# An antibody Fv against an MJ0042 family finger-like protein

The surface covered by the antibody was mostly loop, with cysteines and small hydrophobic side chains set among acidic and basic ones. It belongs to an MJ0042 family finger-like domain-containing protein from Micromonosporaceae, and the sequence used may be just one domain. All structures and binding effects here are model predictions, so experiments might tell a different story.

Target: MPPDMRLRCTVCGQDYLAPYRNTVNGERFLLCAECDSVWLPGDDTSRPSGHSLSTVFAGHQFRPDEGDWDLIEPVPDGG

Starting Fv: VH: EVQLQQSGPELVKPGASVKMSCKASGYTLTNNMYHWVKQKPGQGLEWIGYIITDFDRTKYNEKFKGKATLTSDKSSSTAYMELSSLASEDSAVYYCARREEEAAFAYWGQGTLVTVSA VL: NIMMTQSPSSLAVSAGEKVTMSCKSSQSVLDANGYIYRLAWYQQKPGQSPKLLIYWASNRYSGVPDRFTGSGSGTDFTLTISSVQAEDLAVYYCHQYLRGYTFGGGTKLEIK

Predicted starting complex, target first:
Amino acid sequence: MPPDMRLRCTVCGQDYLAPYRNTVNGERFLLCAECDSVWLPGDDTSRPSGHSLSTVFAGHQFRPDEGDWDLIEPVPDGG
Amino acid sequence: EVQLQQSGPELVKPGASVKMSCKASGYTLTNNMYHWVKQKPGQGLEWIGYIITDFDRTKYNEKFKGKATLTSDKSSSTAYMELSSLASEDSAVYYCARREEEAAFAYWGQGTLVTVSA
Amino acid sequence: NIMMTQSPSSLAVSAGEKVTMSCKSSQSVLDANGYIYRLAWYQQKPGQSPKLLIYWASNRYSGVPDRFTGSGSGTDFTLTISSVQAEDLAVYYCHQYLRGYTFGGGTKLEIK
Repeated sequence: MPPDMRLRCTVCGQDYLAPYRNTVNGERFLLCAECDSVWLPGDDTSRPSGHSLSTVFAGHQFRPDEGDWDLIEPVPDGG
Repeated sequence: EVQLQQSGPELVKPGASVKMSCKASGYTLTNNMYHWVKQKPGQGLEWIGYIITDFDRTKYNEKFKGKATLTSDKSSSTAYMELSSLASEDSAVYYCARREEEAAFAYWGQGTLVTVSA
Repeated sequence: NIMMTQSPSSLAVSAGEKVTMSCKSSQSVLDANGYIYRLAWYQQKPGQSPKLLIYWASNRYSGVPDRFTGSGSGTDFTLTISSVQAEDLAVYYCHQYLRGYTFGGGTKLEIK
């Protein structure tokens, strides 16, 4: 991603947001890998997110040794 | 620049609880996120969890759910960790740590030694 | 969880020698944009807190001497000390911070 296109995380301030996909429902989102904050499609990234990976997968039945990070995958920049 | 001062050593009995503190001072660029790390004597480092004080958000390593409870007081720039139901395997040095923006854990407290002894 | 394996567990060298130590992750630690490995190296001297040496696999943190070099890609990473000095006596830990936070078991460096 071009450097001047990066979005800083407005929750922790420690990292930039990156595109991921929910492998359960196919939905794309932006994620801060430092604090697991999630911006869903349509969310205002200039505001702190009300979502995290744990809230996104709160109702999911996890397999043994499966965590929320195992249910997402990065979306390559600029495809 | 950023300094993390931790509370002093604790000598406690099995089954007790202990609460330790980590106070930040100095220049802090962007956040109130505190990480906690365990190190048993002569052993490696193990991440416990973090707290983001501004948003009352925590995340725990699964191994420490039910053992560690992270809280904070943002007005005093202080994070707390409480360890419950202490046992001998909980004897360790506990560090608080913070990231510097894009770098990894750049700031570490001096550690709090917890000794669980009958 | 991403597991981190360091080797060797310990080594001893004479001052002035070059040392190389390995860190392997069970999965890639490349971030979502495909350019940055979320891998760090720490030095912990006896009785001290860990100190950050390297972040993003190869970037030296402020104040870290030039003799420390991080390298590697994918799942295989290396810390190299080009000319070991007496004050480098420490345990060295690698650390992934892509998903969760996992440290390697450490490599103990002794100076003969």

Numbering runs sequentially along each chain. Antibody residues are marked heavy or light, and unmarked residues are the target's. Each variant was built on and compared with the working design, the best one up to that point.

## 1. Heavy 50 and 100

Swapping Y to R at heavy position 50 and E to Y at heavy 100 left computed binding about level. Arginine reproduced the tyrosine's packing and backbone hydrogen bond with C35, while either residue at heavy 100 only grazed Q14. Light Y101 stopped packing on E34.

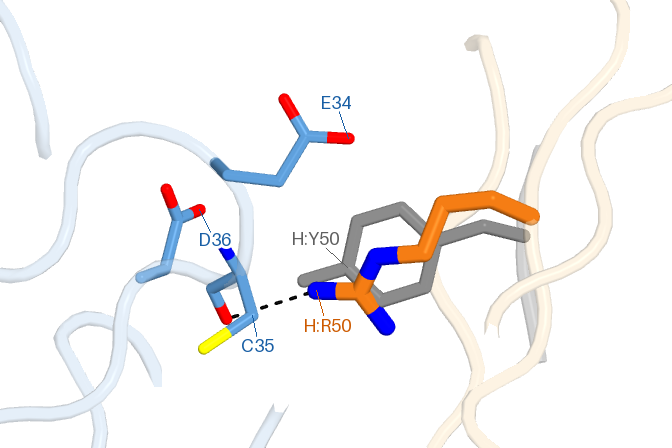
Heavy Y to R at position 50 near target E34, C35 and D36, with the old side chain gray, the new one orange and the target blue. These views use one predicted model apiece and draw its polar contacts as dashes; the description keeps to bonds found in a majority of the models.

## 2. Heavy 50 and 100 again

Y to N at heavy 50, with E to N at heavy 100, was predicted to be neutral. The short asparagine at heavy 50 lost C35 and merely brushed E34, and heavy E102 stopped packing on Y16. Those contacts seemed dispensable here.

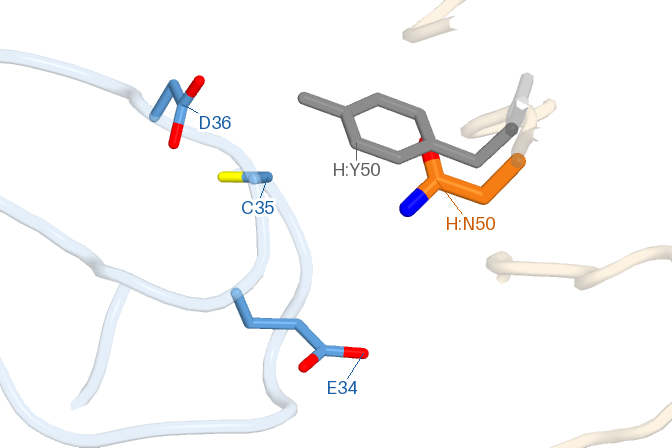
Heavy Y to N at position 50, with target E34, C35 and D36.

## 3. Heavy 31, 59 and 99, light 35

This variant combined N to Y at heavy 31, K to S at heavy 59, R to Q at heavy 99 and Y to F at light 35. Computed binding fell sharply, and no reliable complex emerged. Heavy K59 and heavy R99 had formed salt bridges with D36 and E34, and heavy N31 had rested on Q14. Removing both positive charges beside an acidic patch was a plausible cause, though no swap was isolated.

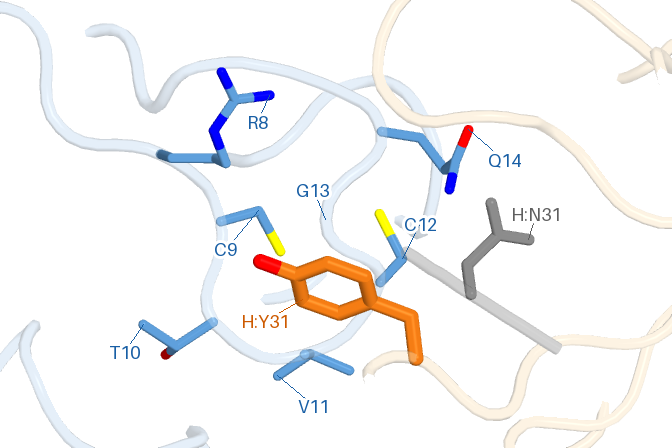
Heavy N to Y at position 31, with the target stretch from R8 to Q14.

## 4. Light 32 and 35

A to F at light 32 and Y to S at light 35 made little difference to predicted binding. The phenylalanine lay against A18 and P19, where alanine had met Y20 and P74, and the serine gave up a faint touch on M1.

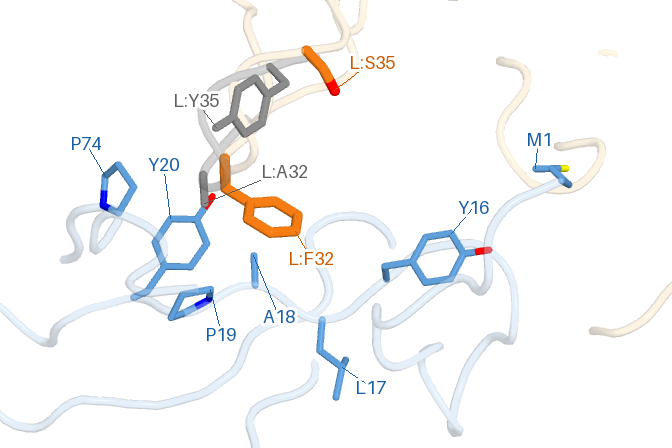
Light A to F at position 32 and Y to S at 35, with target M1, A18, P19, Y20 and P74.

## 5. Heavy 99, light 35

Computed binding held steady with R to N at heavy 99 and Y to F at light 35. Asparagine replaced the E34 salt bridge with a hydrogen bond and packed on Q14, while heavy H35 lost its bond to E34. Light 35 still skimmed M1. A neutral polar group could apparently serve at heavy 99, so losing that charge alone was unlikely to explain variant 3.

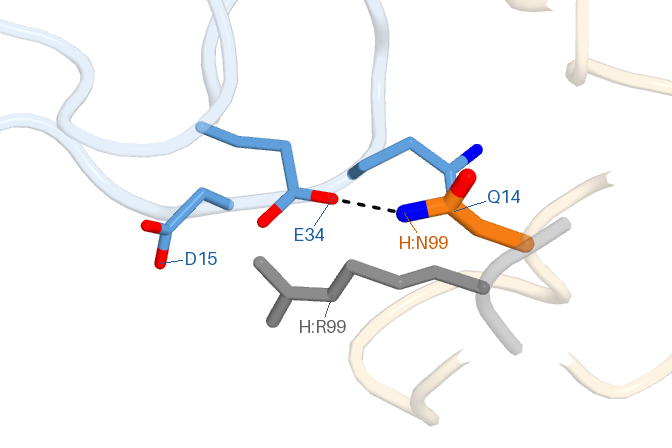
Heavy R to N at position 99, with target Q14, D15 and E34.

## 6. Heavy 55, light 33

F to L at heavy 55, paired with N to A at light 33, was neutral in the prediction. Leucine kept the hydrophobic contact with V11 but no longer reached P48. The alanine dropped glancing contacts with M1 and D77, and heavy R99 picked up packing on Q14.

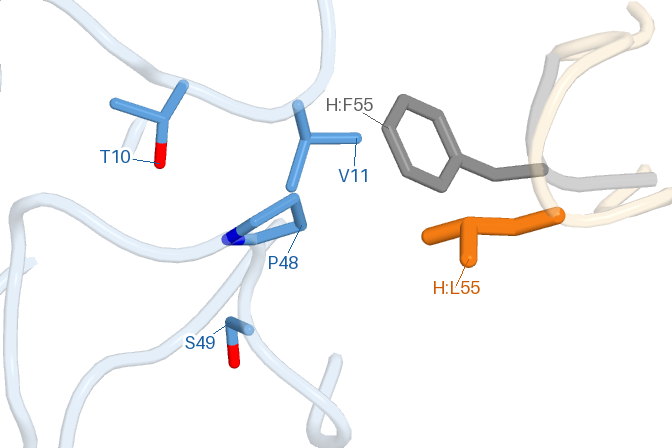
Heavy F to L at position 55, with target V11 and P48.

## 7. Heavy 30, light 32

With T to S at heavy 30 and A to H at light 32, computed binding stayed much the same. Serine lost a faint contact with C12, G13 and Q14. Histidine settled on A18 and P19 as phenylalanine had, suggesting room for a ring but little reward.

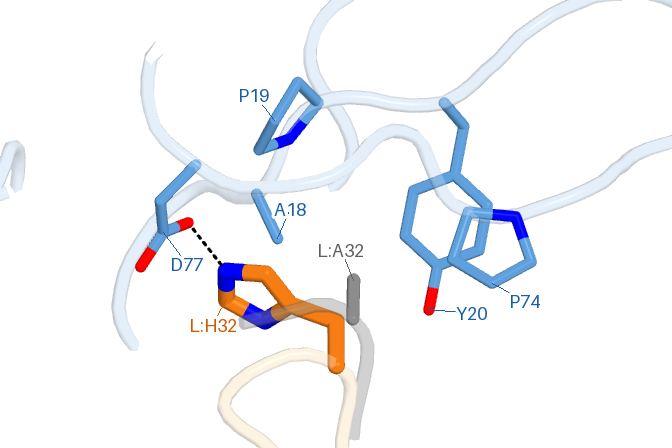
Light A to H at position 32, with target A18, P19, Y20 and P74.

## 8. Heavy 52 and 57, light 38 and 101

Together, I to Q at heavy 52, R to K at heavy 57, R to T at light 38 and Y to Q at light 101 were predicted to impair binding. The original residues had, respectively, packed on C35, hydrogen-bonded to S37, paired with D15 and hydrogen-bonded to E34. The variant could not be placed with confidence, leaving the costliest swap unknown.

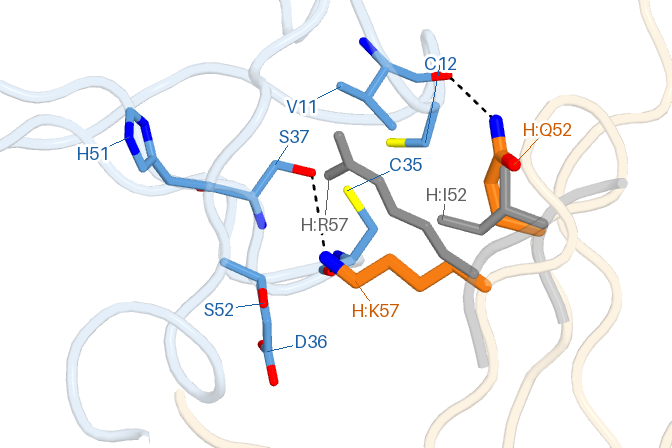
Heavy R to K at position 57 and I to Q at 52, with target V11, C12, C35 and S37.

## 9. Heavy 30 and 57, light 32 and 99

The swaps were T to Q at heavy 30, R to T at heavy 57, A to F at light 32 and R to F at light 99, and computed binding went down. There was no dependable pose to inspect. Light F32 had been tolerated earlier, so suspicion fell more on the lost arginines: heavy R57 had bonded to S37, and light R99 had packed on W69 and paired with D70.

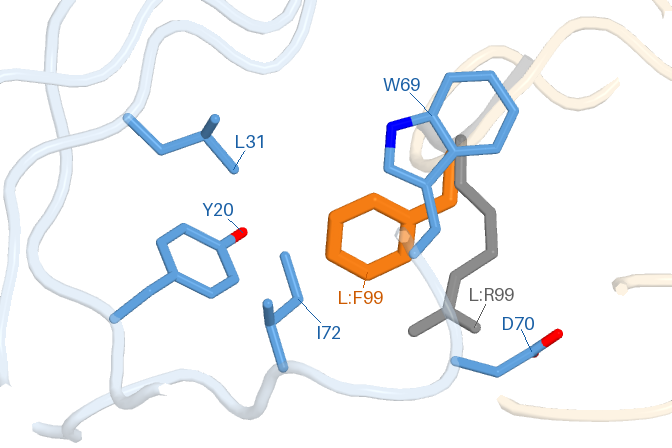
Light R to F at position 99, with target W69 and D70.

## 10. Heavy 57 and 59

R to Y at heavy 57 with K to R at heavy 59 was predicted to be deleterious, and the binding geometry was uncertain. Heavy 59 kept the charge that had paired with D36, which hinted that losing the arginine bonded to S37 mattered more, although the bulkier group at heavy 59 could also have contributed.

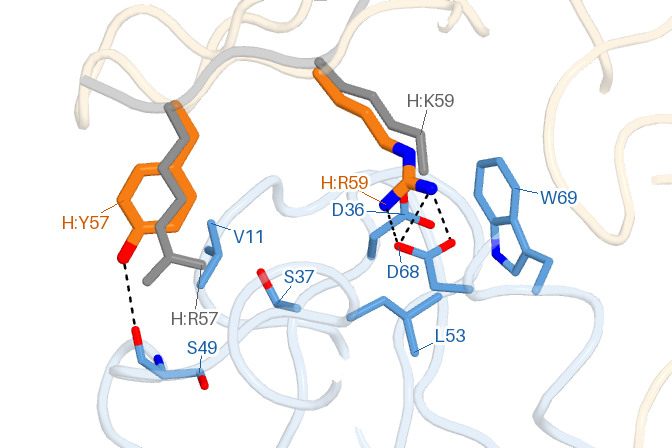
Heavy R to Y at position 57 and K to R at 59, with target D36 and S37.

## 11. Light 33 and 98

Computed binding went up with N to Q at light 33 and L to A at light 98. The longer amide brushed R6 and D77 instead of M1 and D77, while light 98 stayed at the fringe of A33 and W69. Such faint contacts did not explain the gain. This variant became the working design.

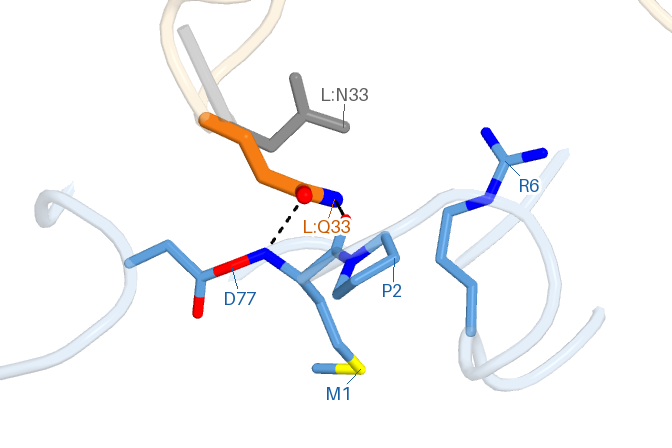
Light N to Q at position 33, with target M1, R6 and D77.

## 12. Heavy 31, light 38

N to G at heavy 31 and R to K at light 38 were predicted to improve binding, and both were carried forward. Lysine preserved the D15 salt bridge. Heavy N31, which by now bonded to the V11 backbone and packed on C12, gave way to a glycine that only grazed C12 and Q14, and light R99 lost a backbone bond to W69. The benefit may have lain in loop conformation, since the contacts offered no reason for it.

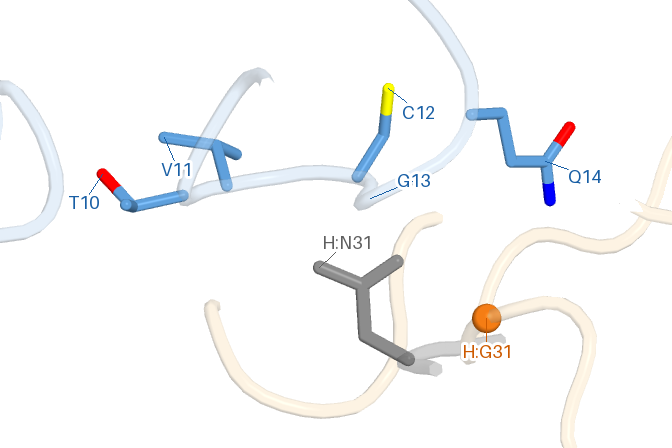
Heavy N to G at position 31, with target V11, C12 and Q14.

## 13. Heavy 32 and 57

N to H at heavy 32 plus R to F at heavy 57 sent computed binding steeply down. Phenylalanine packed on V11 but could not hydrogen-bond to S37, and heavy M33 came off E34. Heavy 32 made no stable target contact either way, though an indirect effect remained possible. Every variant that replaced heavy R57 had fared worse, albeit always alongside other swaps.

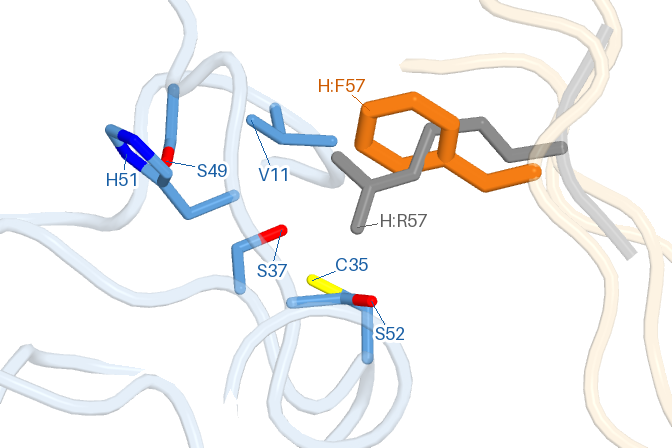
Heavy R to F at position 57, with target V11, C35 and S37.

## 14. Heavy 102, light 36

The prediction for E to I at heavy 102 and I to D at light 36 was essentially neutral, so neither was kept. Heavy 102 traded an R8 salt bridge and a Y16 hydrogen bond for packing on Y16, while light D36 gained a salt bridge with R6. Light Q33 also gained contact with A18, and light Y35 with M1 and R6. Gains and losses perhaps cancelled.

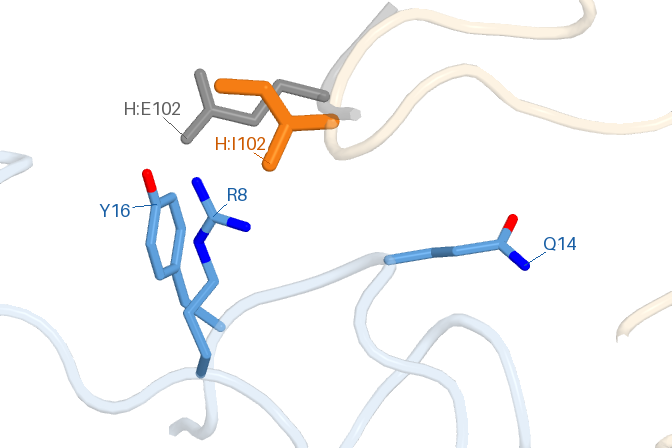
Heavy E to I at position 102, with target R8, Q14 and Y16.

## 15. Heavy 33, 102 and 103, light 36

Repeating E to I at heavy 102 and I to D at light 36, now with M to V at heavy 33 and A to L at heavy 103, was predicted to be beneficial. All four entered the working design. Valine sat on C12 and Q14, where methionine had spanned Q14, E34 and C35. Heavy I102 spread across Q14, D15 and Y16, and light D36 again paired with R6.

Nearby, heavy H35 bonded to Q14, heavy R57 gained a bond to the C35 backbone, and heavy Y50 moved its backbone bond from C35 to E34. Heavy I52 and heavy K59 stopped packing on C35 and D36. The smaller valine may have allowed this reseating, but heavy L103, which made no lasting target contact, could equally have helped indirectly.

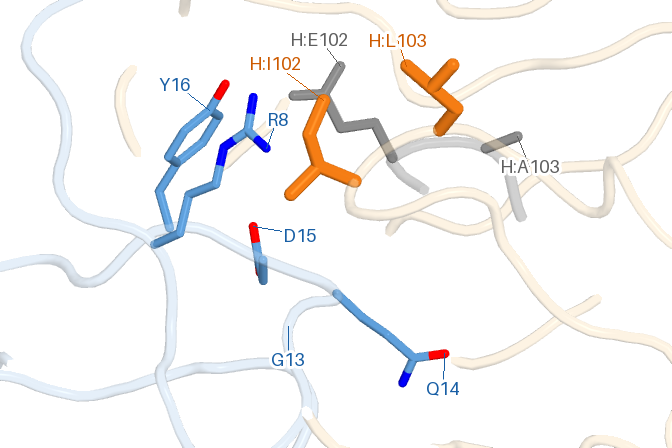
Heavy E to I at position 102 and A to L at 103, with target R8, Q14, D15 and Y16.

## 16. Heavy 34 and 105, light 100

Y to F at heavy 34, F to L at heavy 105 and G to V at light 100 raised computed binding and were retained. None steadily touched the target before or after, so any explanation, such as better support for the binding loops, was conjecture.

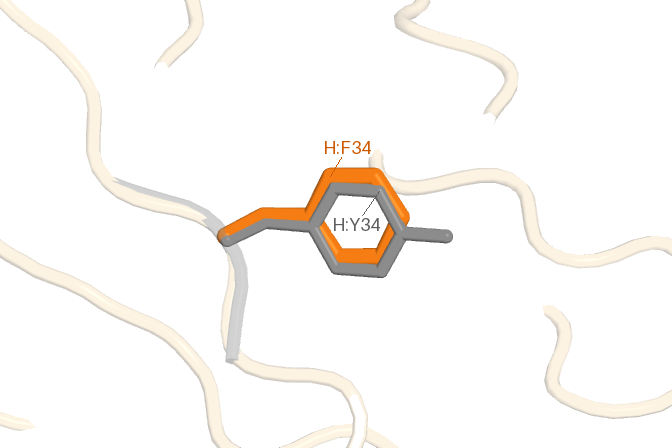
Heavy Y to F at position 34, with no target residue close enough to draw.

## 17. Heavy 31 and 50

G to R at heavy 31 and Y to F at heavy 50 left predicted binding about unchanged. Where glycine had skimmed V11, arginine bonded to the T10 and V11 backbone and packed on V11 and C12. Heavy I52 and heavy R57 also met V11. Phenylalanine packed on E34 and C35 but lacked the hydroxyl that had bonded to the E34 backbone, possibly offsetting those gains.

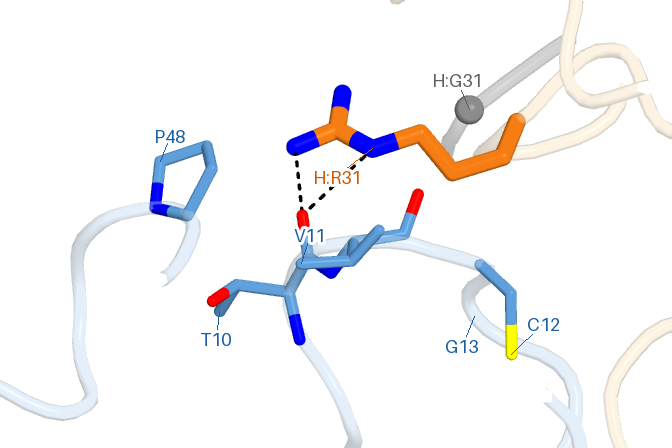
Heavy G to R at position 31, with target T10, V11 and C12.

## The resulting design

Variant 16, carrying the swaps from variants 11, 12 and 15 as well as its own, was the best overall. Its computed binding was far better than the start's, with moderate confidence in the modelled interface.

Final Fv: VH: EVQLQQSGPELVKPGASVKMSCKASGYTLTGNVFHWVKQKPGQGLEWIGYIITDFDRTKYNEKFKGKATLTSDKSSSTAYMELSSLASEDSAVYYCARREEILALAYWGQGTLVTVSA VL: NIMMTQSPSSLAVSAGEKVTMSCKSSQSVLDAQGYDYKLAWYQQKPGQSPKLLIYWASNRYSGVPDRFTGSGSGTDFTLTISSVQAEDLAVYYCHQYARVYTFGGGTKLEIK

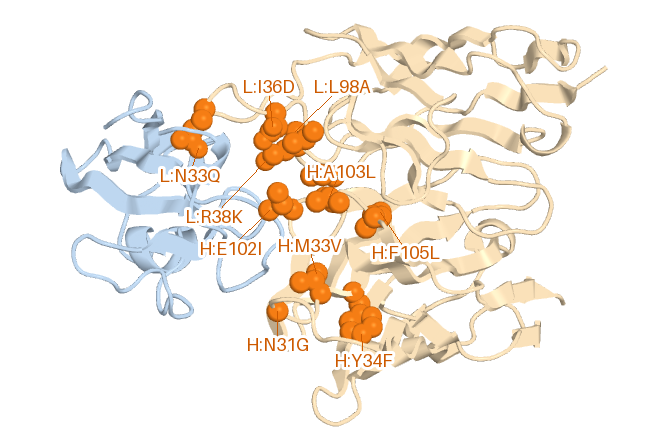
The final complex, with the target pale blue, the antibody pale orange and side chains that differ from the start as orange spheres.

## What this target wants

The predictions favored polar partners along E34 to S37. The best-supported preference was arginine at heavy 57, bonding to S37 and the C35 backbone. Heavy Y50, heavy K59, heavy R99 and light Y101 surrounded E34, although heavy 50 and 99 tolerated alternatives.

Over V11 to Y16, they favored hydrophobic packing from heavy V33, I52, F55 and I102, with heavy H35 bonding to Q14. The light chain supplied complementary charges, positive at light 38 for D15 and negative at light 36 for R6, though the latter helped only as part of a larger combination.

The predictions argued against replacing heavy R57 or disturbing several polar contacts at once, and rings at light 32 earned nothing. Extra contacts did not guarantee better computed binding, and some gains came from positions with little or no contact with the target.